# Designing a nanobody against an Acidocella heavy-metal-associated domain

The target is a heavy-metal-associated domain-containing protein from Acidocella sp.

Target sequence: MTGIQKAEGQWHEFAVPEMHCGGCVRAIEAAVKAVEPDALVVAELEARRVKVKGTLAAGVYQEAIEGAGFDARLV

Starting nanobody, numbered sequentially along the chain: EVQLVESGGGLVQAGESLRLSCAASGSIISRGYLGWYRQPPGKQREGVAAIDRYGRTRYAESVKGRFAISKANAKNTVYLQMNSLRPEDTAVYYCKVARGGIDYWGQGTQVTVSS

Structure prediction before any mutation:
């Protein structure tokens, strides 16, 4: 169980320039939820930004987005 | 249509080396997230190594220091150098390319390591 940490989750924001459609959003959301099902994911398609609120290190979410085939940079 | 074909598998003795190749029929290697996975007999498929478009690599703990992933963008090919092979490395090895939310998988190549 990877849900219990010492504090409530934190927001992390990623620039995802290759995210250009709803299918991309769904793939990214699925990838993040696969590492932390309770994470909140907000995709801002016009801005090419993904915000994640979760309890893991930002690098974990970045790796998840990259593993779905999108370049991602922590903002 | 992207197709991935693994090669280089075979039967080897413990301690020997093998190099796997994964050739893509499309020009997807340069900008994809590339990985090698393996499925040992009777077990679930597991990740082995990955390389991103910037050349950054990641490895499963069980293979660190023994396996090396690399790629040749001009040849549209990703490689897995497997050194110091052990019987527990016996598995079908698959390459995977992730691009734009789509996963492409090869058909797999058998690696058998005898003691």
């Amino acid at each position: 169980m990877t849900g219990i940490q010492k504090a409530e989750g934190q927001w992390h924001e990623f620039a995802v320039p290759e995210m250009h459609c709803g299918g991309c959003v769904r793939a990214i959301e699925a990838a993040v939820k696969a590492v932390e099902p309770d994470a909140l994911v907000v995709a801002e398609l016009e801005a090419r930004r993904v915000k994640v609120k979760g309890t893991l290190a930002a690098g974990v979410y970045q790796e998840a987005i990259e593993g779905a085939g999108f370049d991602a940079r922590l903002v | 249509e992207v197709q991935l074909v693994e090669s280089g598998g075979g039967l080897v003795q413990a301690g020997e080396s093998l190099r796997l190749s994964c050739a893509a029929s499309g020009s997807i290697i340069s900008r994809g997230y590339l990985g090698w996975y393996r499925q040992p007999p009777g077990k679930q498929r597991e990740g082995v190594a990955a390389i991103d478009r910037y050349g950054r690599t990641r490895y499963a703990e069980s293979v660190k220091g023994r396996f090396a992933i690399s790629k040749a963008n001009a040849k549209n090919t990703v490689y897995l150098q497997m050194n110091s092979l052990r019987p527990e490395d016996t598995a079908v090895y698959y390459c995977k390319v992730a691009r734009g939310g789509i996963d492409y998988w090869g058909q797999g190549t058998q690696v058998t390591v005898s003691s």

All structures and binding outcomes here are computed predictions, not measurements.

## Round 1: Y33E/R58N

The starting binder has no reliable placement on the target, so its Y33 in CDR1 and R58 in CDR2 have no assigned partners. Y33E/R58N, applied to this binder, yields a looser predicted binder. The variant has no settled pose either, leaving no contacts to explain the drop.

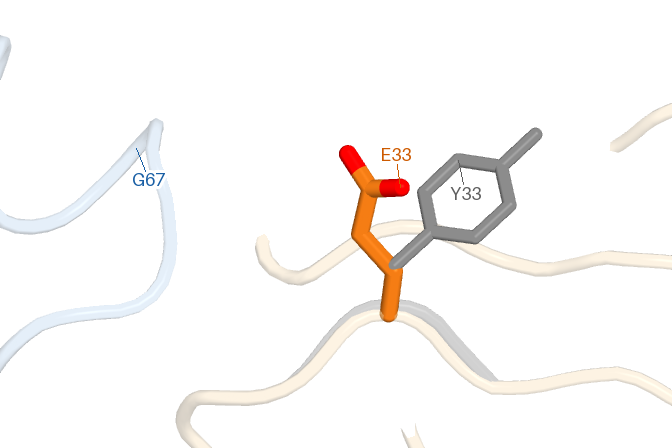
Y33E near target G67, with the old binder laid onto the new pose, the old side chain gray, the new one orange and target residues blue. Each close-up shows one of several predicted models, with close polar atoms joined by dashes; some don't hold up in repeat predictions, and the text doesn't count them.

## Round 2: S30A/R58K

Still working from the unplaced start, S30 in CDR1 becomes alanine and R58 becomes lysine. Bearing S30A/R58K, the binder is predicted to bind far more strongly and becomes the current lead.

A defined pose emerges, with K58 forming a salt bridge to E63 on a target helix. A30 has no consistent partner, so lysine looks the likelier contributor, though neither substitution is tested alone.

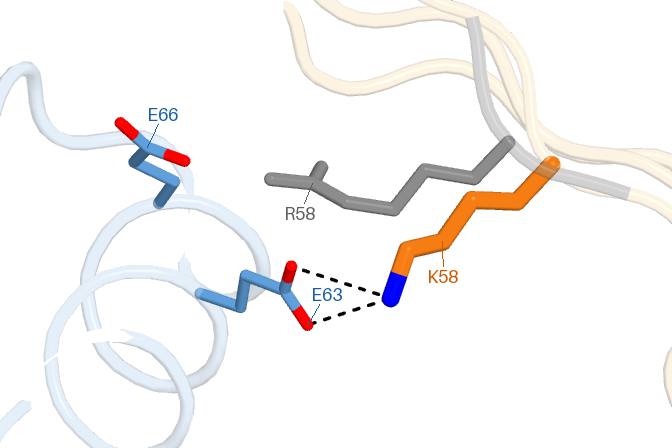
R58K beside target E63 and E66.

## Round 3: D52S

D52 in CDR2 holds its negative charge near the target's E66. Carrying D52S, the binder is expected to be much weaker than the current lead.

Serine only grazes E66. Binder R53 gains a salt bridge to target D71, but in CDR3, A98 loses its packing against target A68 and R99 its hydrogen bond to the backbone of target G69. Removing a like charge is apparently not enough.

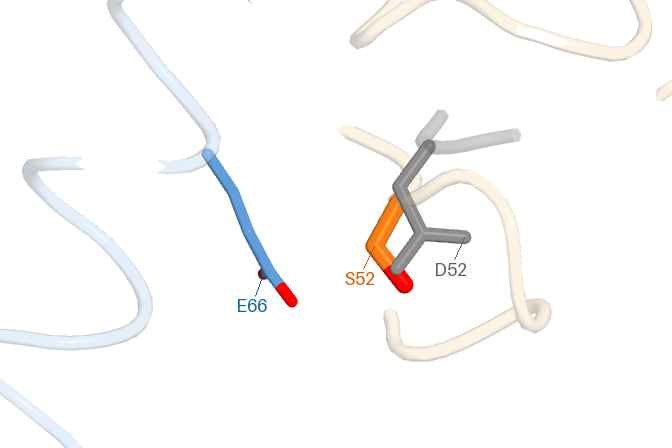
D52S beside target E66.

## Round 4: R53Q/R56Q

In CDR2, R53 forms a salt bridge with target E18 and rests against D71, while R56 pairs with target E66. In the modelled complex, R53Q/R56Q is a strongly affinity-reducing change.

No dependable pose remains. Glutamine is polar but neutral, so this acidic surface probably needs at least one of the lost charges.

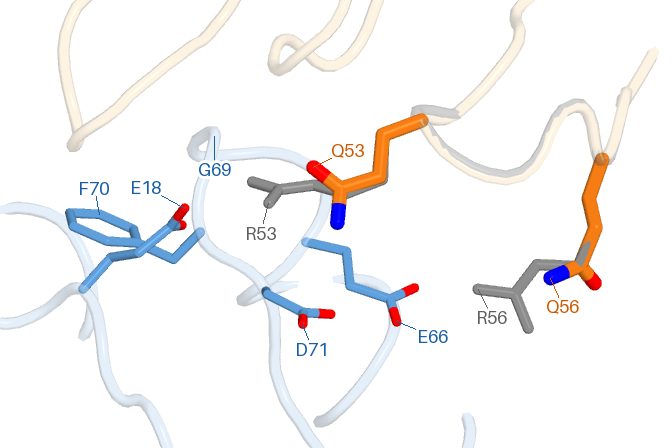
R53Q/R56Q laid onto the earlier pose, near target E18, E66 and D71.

## Round 5: K58R/A98T

Binder K58 pairs with target E63, and A98 sits against target A68. K58R/A98T yields a far looser binder in the prediction, with no clear placement.

Branched threonine may crowd the helix, or the arginine restored from the start may fit poorly. The two effects cannot be separated here.

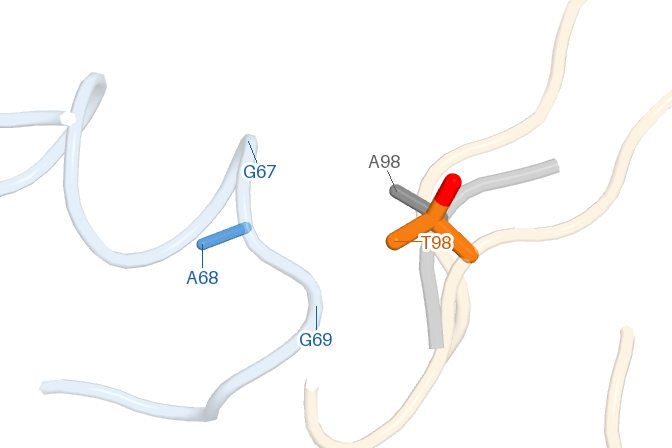
A98T beside target G67, A68 and G69.

## Round 6: R53H

This time only R53 changes, the binder residue reaching target E18 and D71. With R53H, the binder is computed to bind much less strongly.

Its position becomes uncertain. Histidine is shorter and mostly uncharged, which suggests that arginine's reach, charge or both matter.

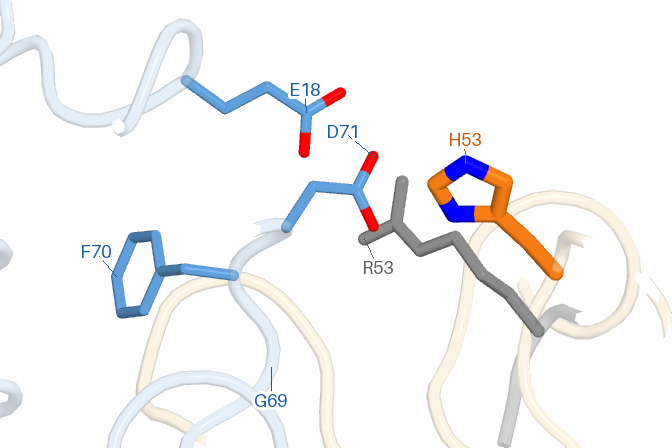
R53H near target E18, G69, F70 and D71.

## Round 7: R31A/R99Y

R31 in CDR1 and R99 in CDR3 both pair with target E18, and R99 also hydrogen-bonds to the backbone of target G69. Carrying R31A/R99Y, the binder is predicted to be far weaker than the current lead.

It no longer docks convincingly, plausibly because so much positive charge disappears from around E18.

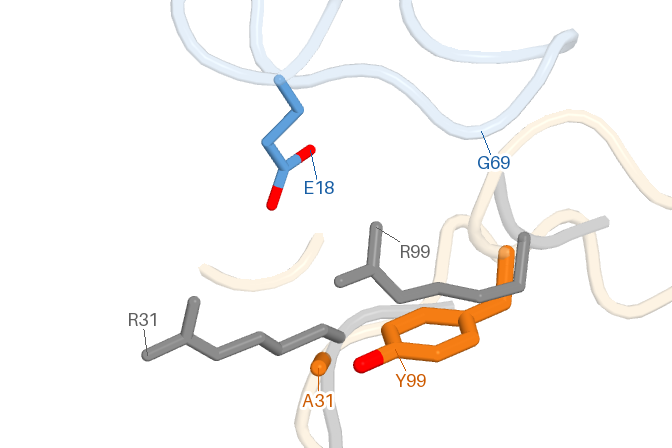
R31A/R99Y near target E18 and G69.

## Round 8: D52N/T57E

Binder D52 still faces the like charge of target E66, while T57, also in CDR2, has no lasting contact. For the modelled complex, D52N/T57E is an affinity-enhancing change, and the variant becomes the current lead.

N52 hydrogen-bonds to E66, and E57 finds no regular partner. Asparagine keeps aspartate's shape while trading repulsion for a hydrogen bond, a plausible explanation, although T57E may contribute. A98's packing and R99's backbone hydrogen bond fade as they do with D52S, so those losses alone cannot explain round 3.

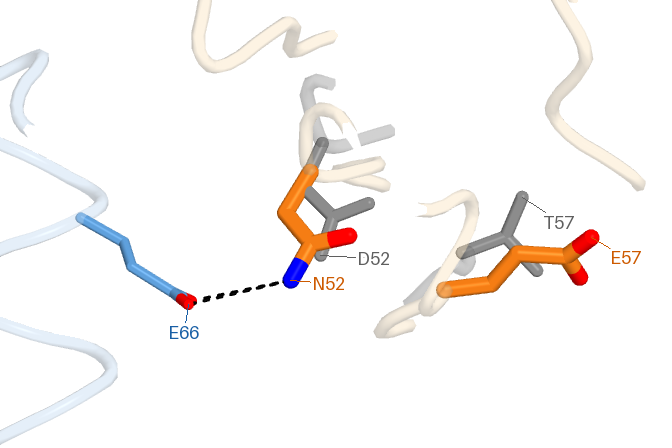
D52N/T57E with target E66.

## Round 9: N52H/K58H

Binder N52 bonds to target E66, while K58 now only brushes E63. Applying N52H/K58H yields a much looser predicted binder.

The pose is unresolved. The rings may lack asparagine's hydrogen-bonding geometry at one site or lysine's charge and reach at the other.

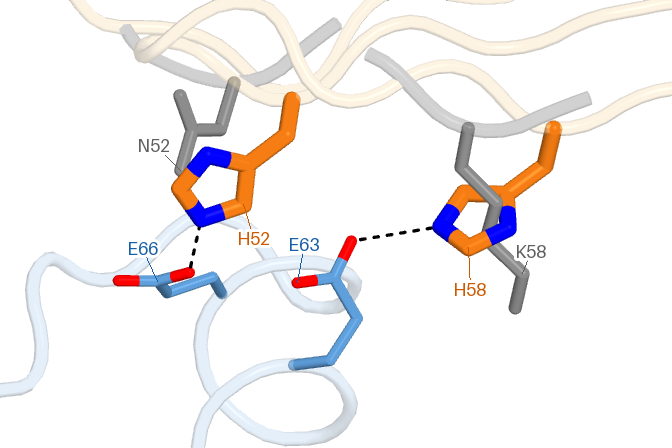
N52H/K58H beside target E63 and E66.

## Round 10: Y54S

Y54 in CDR2 lies against target loop residue D71 and hydrogen-bonds to it. Bearing Y54S, the binder is expected to bind far less strongly.

No trustworthy pose is found. Serine keeps a hydroxyl but probably cannot carry it far enough, and it has no ring to pack.

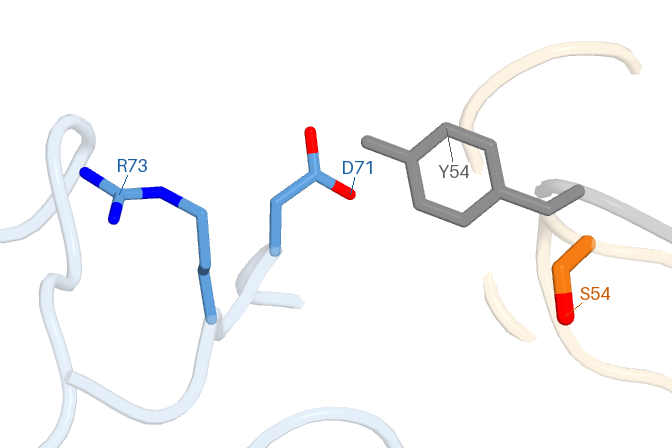
Y54S near target D71 and R73.

## Round 11: Y33S/G101F

Binder Y33 hydrogen-bonds to target E63 and covers E66 and G67. G101 in CDR3 shares a backbone hydrogen bond with target A68. Carrying Y33S/G101F, the binder is modelled as much weaker than the current lead.

The complex loses definition. Serine may leave the helix uncovered, or phenylalanine may obstruct the close approach that glycine allows.

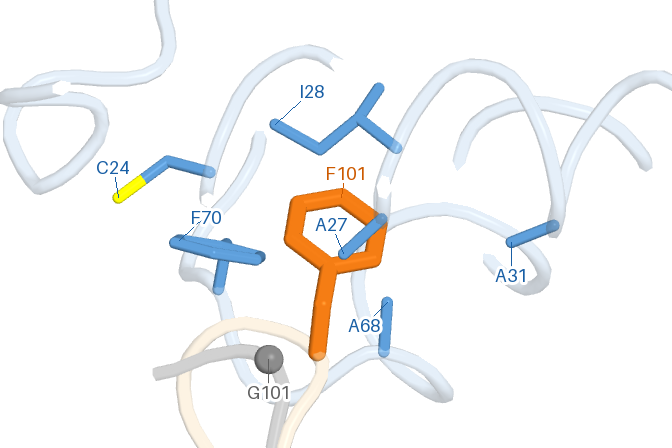
G101F laid onto the earlier pose, near target A27, A68 and F70.

## Round 12: Y33M/A98N

Binder Y33 lies on the target helix, while A98 skims target G67, A68 and G69. Y33M/A98N is computed to be a sharply affinity-reducing change.

The binder has no clear resting place. Methionine lacks tyrosine's ring and hydroxyl, and asparagine may be too large at position 98. Either could be responsible.

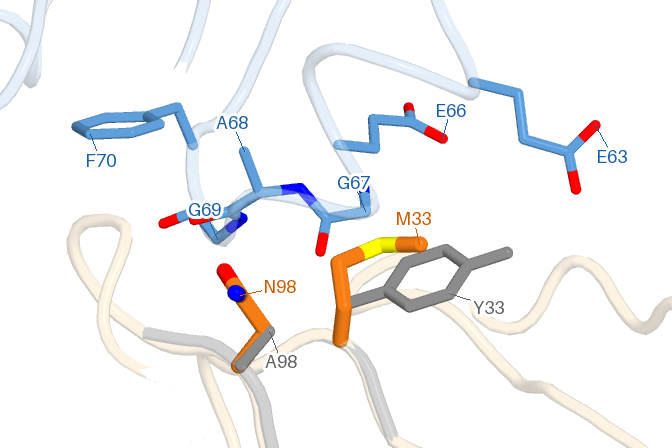
Y33M/A98N laid onto the earlier pose, near target E63 and E66 through F70.

## Round 13: Y54L

Leucine replaces the binder tyrosine that bonds to and leans on target D71. Y54L yields a far looser binder in the model.

Again the placement is unreliable. Taken with Y54S, this suggests that neither hydrophobic bulk nor a short hydroxyl side chain can stand in for tyrosine.

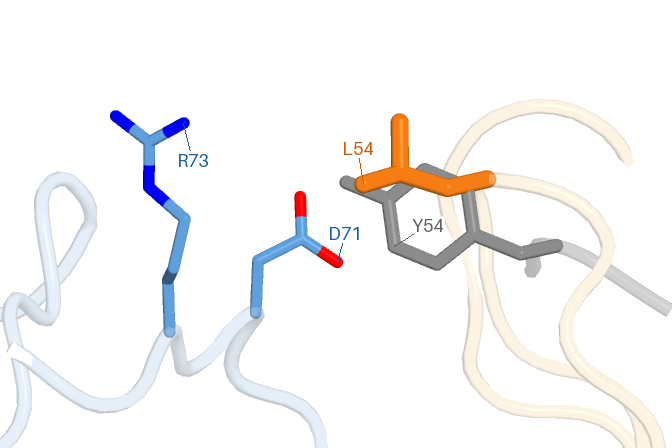
Y54L near target D71 and R73.

## Round 14: N52T/Y54K

Binder N52 and Y54 hydrogen-bond to target E66 and D71, respectively. Bearing N52T/Y54K, the binder is predicted to bind much less strongly.

No firm pose survives. Lysine could in principle pair with D71, but it lacks tyrosine's flat ring, and threonine may fall short of E66.

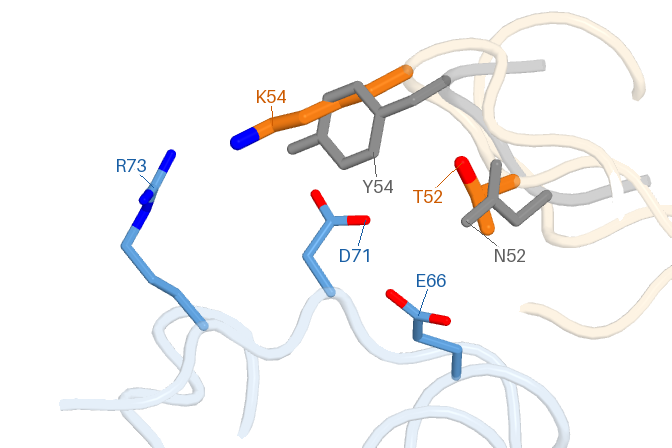
N52T/Y54K near target E66, D71 and R73.

## Round 15: G100L

G100 in CDR3 makes a backbone-to-backbone hydrogen bond with target G69. Carrying G100L, the binder is expected to be far stronger than the current lead, and takes its place.

Leucine keeps that bond and adds packing against target E18 and F70. Binder A98 and R99 regain their contacts with target A68 and G69, although R31 loses its salt bridge to E18. The new side chain probably fills vacant space and steadies CDR3.

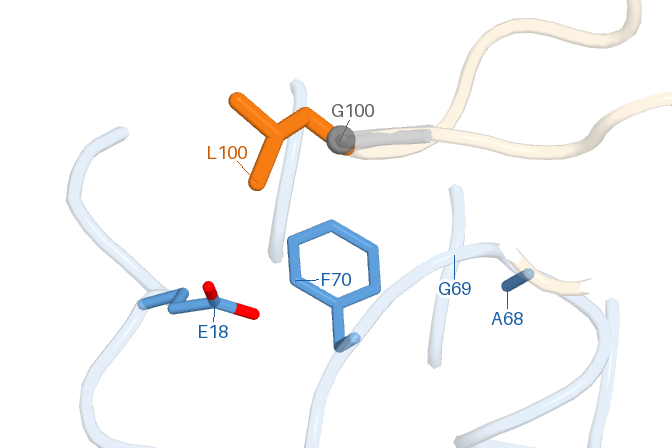
G100L among target E18, A68, G69 and F70.

## Round 16: L100I

Binder L100 nestles against target E18 and F70 while its backbone bonds to G69. In the predicted complex, L100I is an affinity-reducing change.

Isoleucine keeps the backbone bond and the F70 contact but loses E18. Branching closer to the backbone seems to suit this space less well.

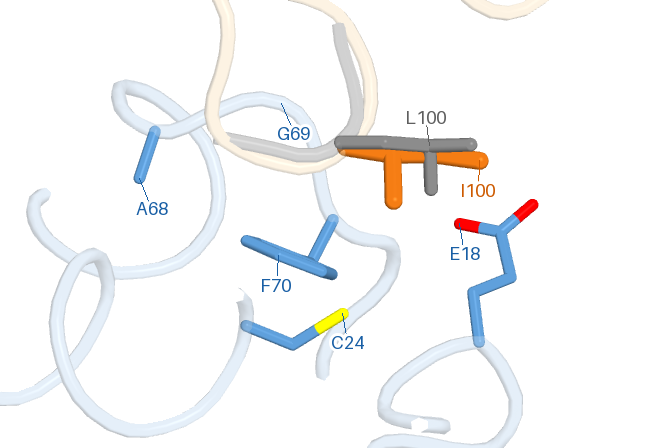
L100I near target E18, G69 and F70.

## Round 17: N52R

In the current lead, N52 makes only glancing contact with target E66. N52R, applied to this binder, yields a far looser predicted binder.

Arginine lies against E66 and forms a salt bridge with it. However, binder R53 trades its packing on target D71 for a salt bridge, and Y54 loses its hydrogen bond there. The larger residue likely disturbs its CDR2 neighbors at a cost the new charge pairs cannot repay.

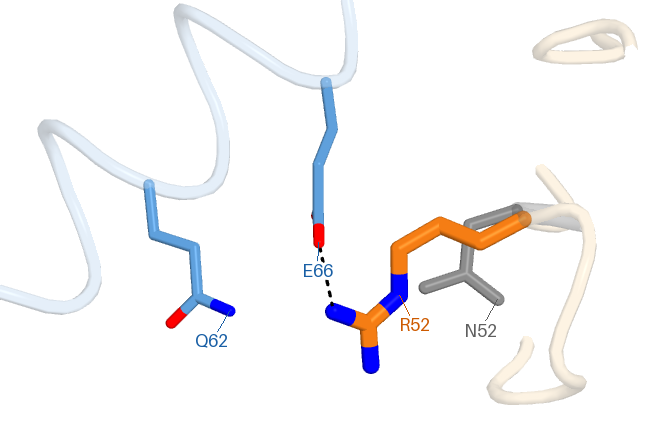
N52R beside target Q62 and E66.

## What this target wants

The best predicted design comes from round 15 and carries S30A/D52N/T57E/R58K/G100L. It has a confidently modelled interface and is expected to bind far better than the start.

Final sequence: EVQLVESGGGLVQAGESLRLSCAASGSIIARGYLGWYRQPPGKQREGVAAINRYGREKYAESVKGRFAISKANAKNTVYLQMNSLRPEDTAVYYCKVARLGIDYWGQGTQVTVSS

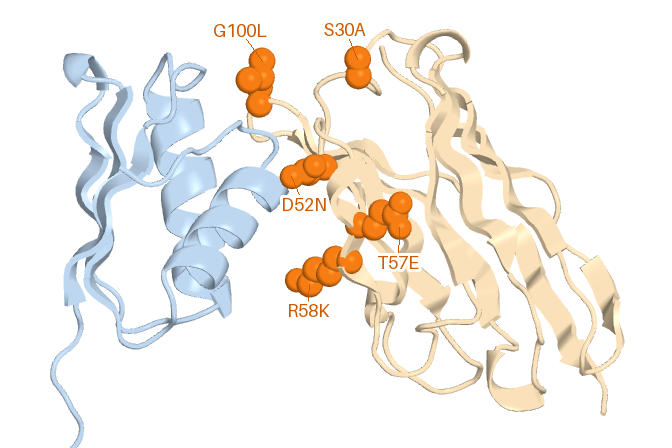
The final complex, with the target pale blue, the binder pale orange and side chains that differ from the start as orange spheres.

The predictions favor long, positively charged side chains facing the target's glutamates: binder R53 and R99 at E18, R56 at E63 and E66, and K58 at E63. They also favor tyrosine at binder position 54 against target D71. Binder Y33 covers target E66 and G67, though it is never changed alone.

In CDR3, the favored design bonds to the target backbone at A68 and G69. Leucine at position 100 does better than glycine or isoleucine, reaching both target E18 and F70. The nearby binder residues A98 and G101 probably need to stay small, although that evidence comes from paired substitutions.

At binder position 52, near target E66, neutral asparagine looks the best of those tried, with the caveat that it arrives alongside T57E. The predictions argue against neutralizing the interface arginines, replacing the tyrosines, or adding a bulky charged residue whose salt bridge comes at its neighbors' expense.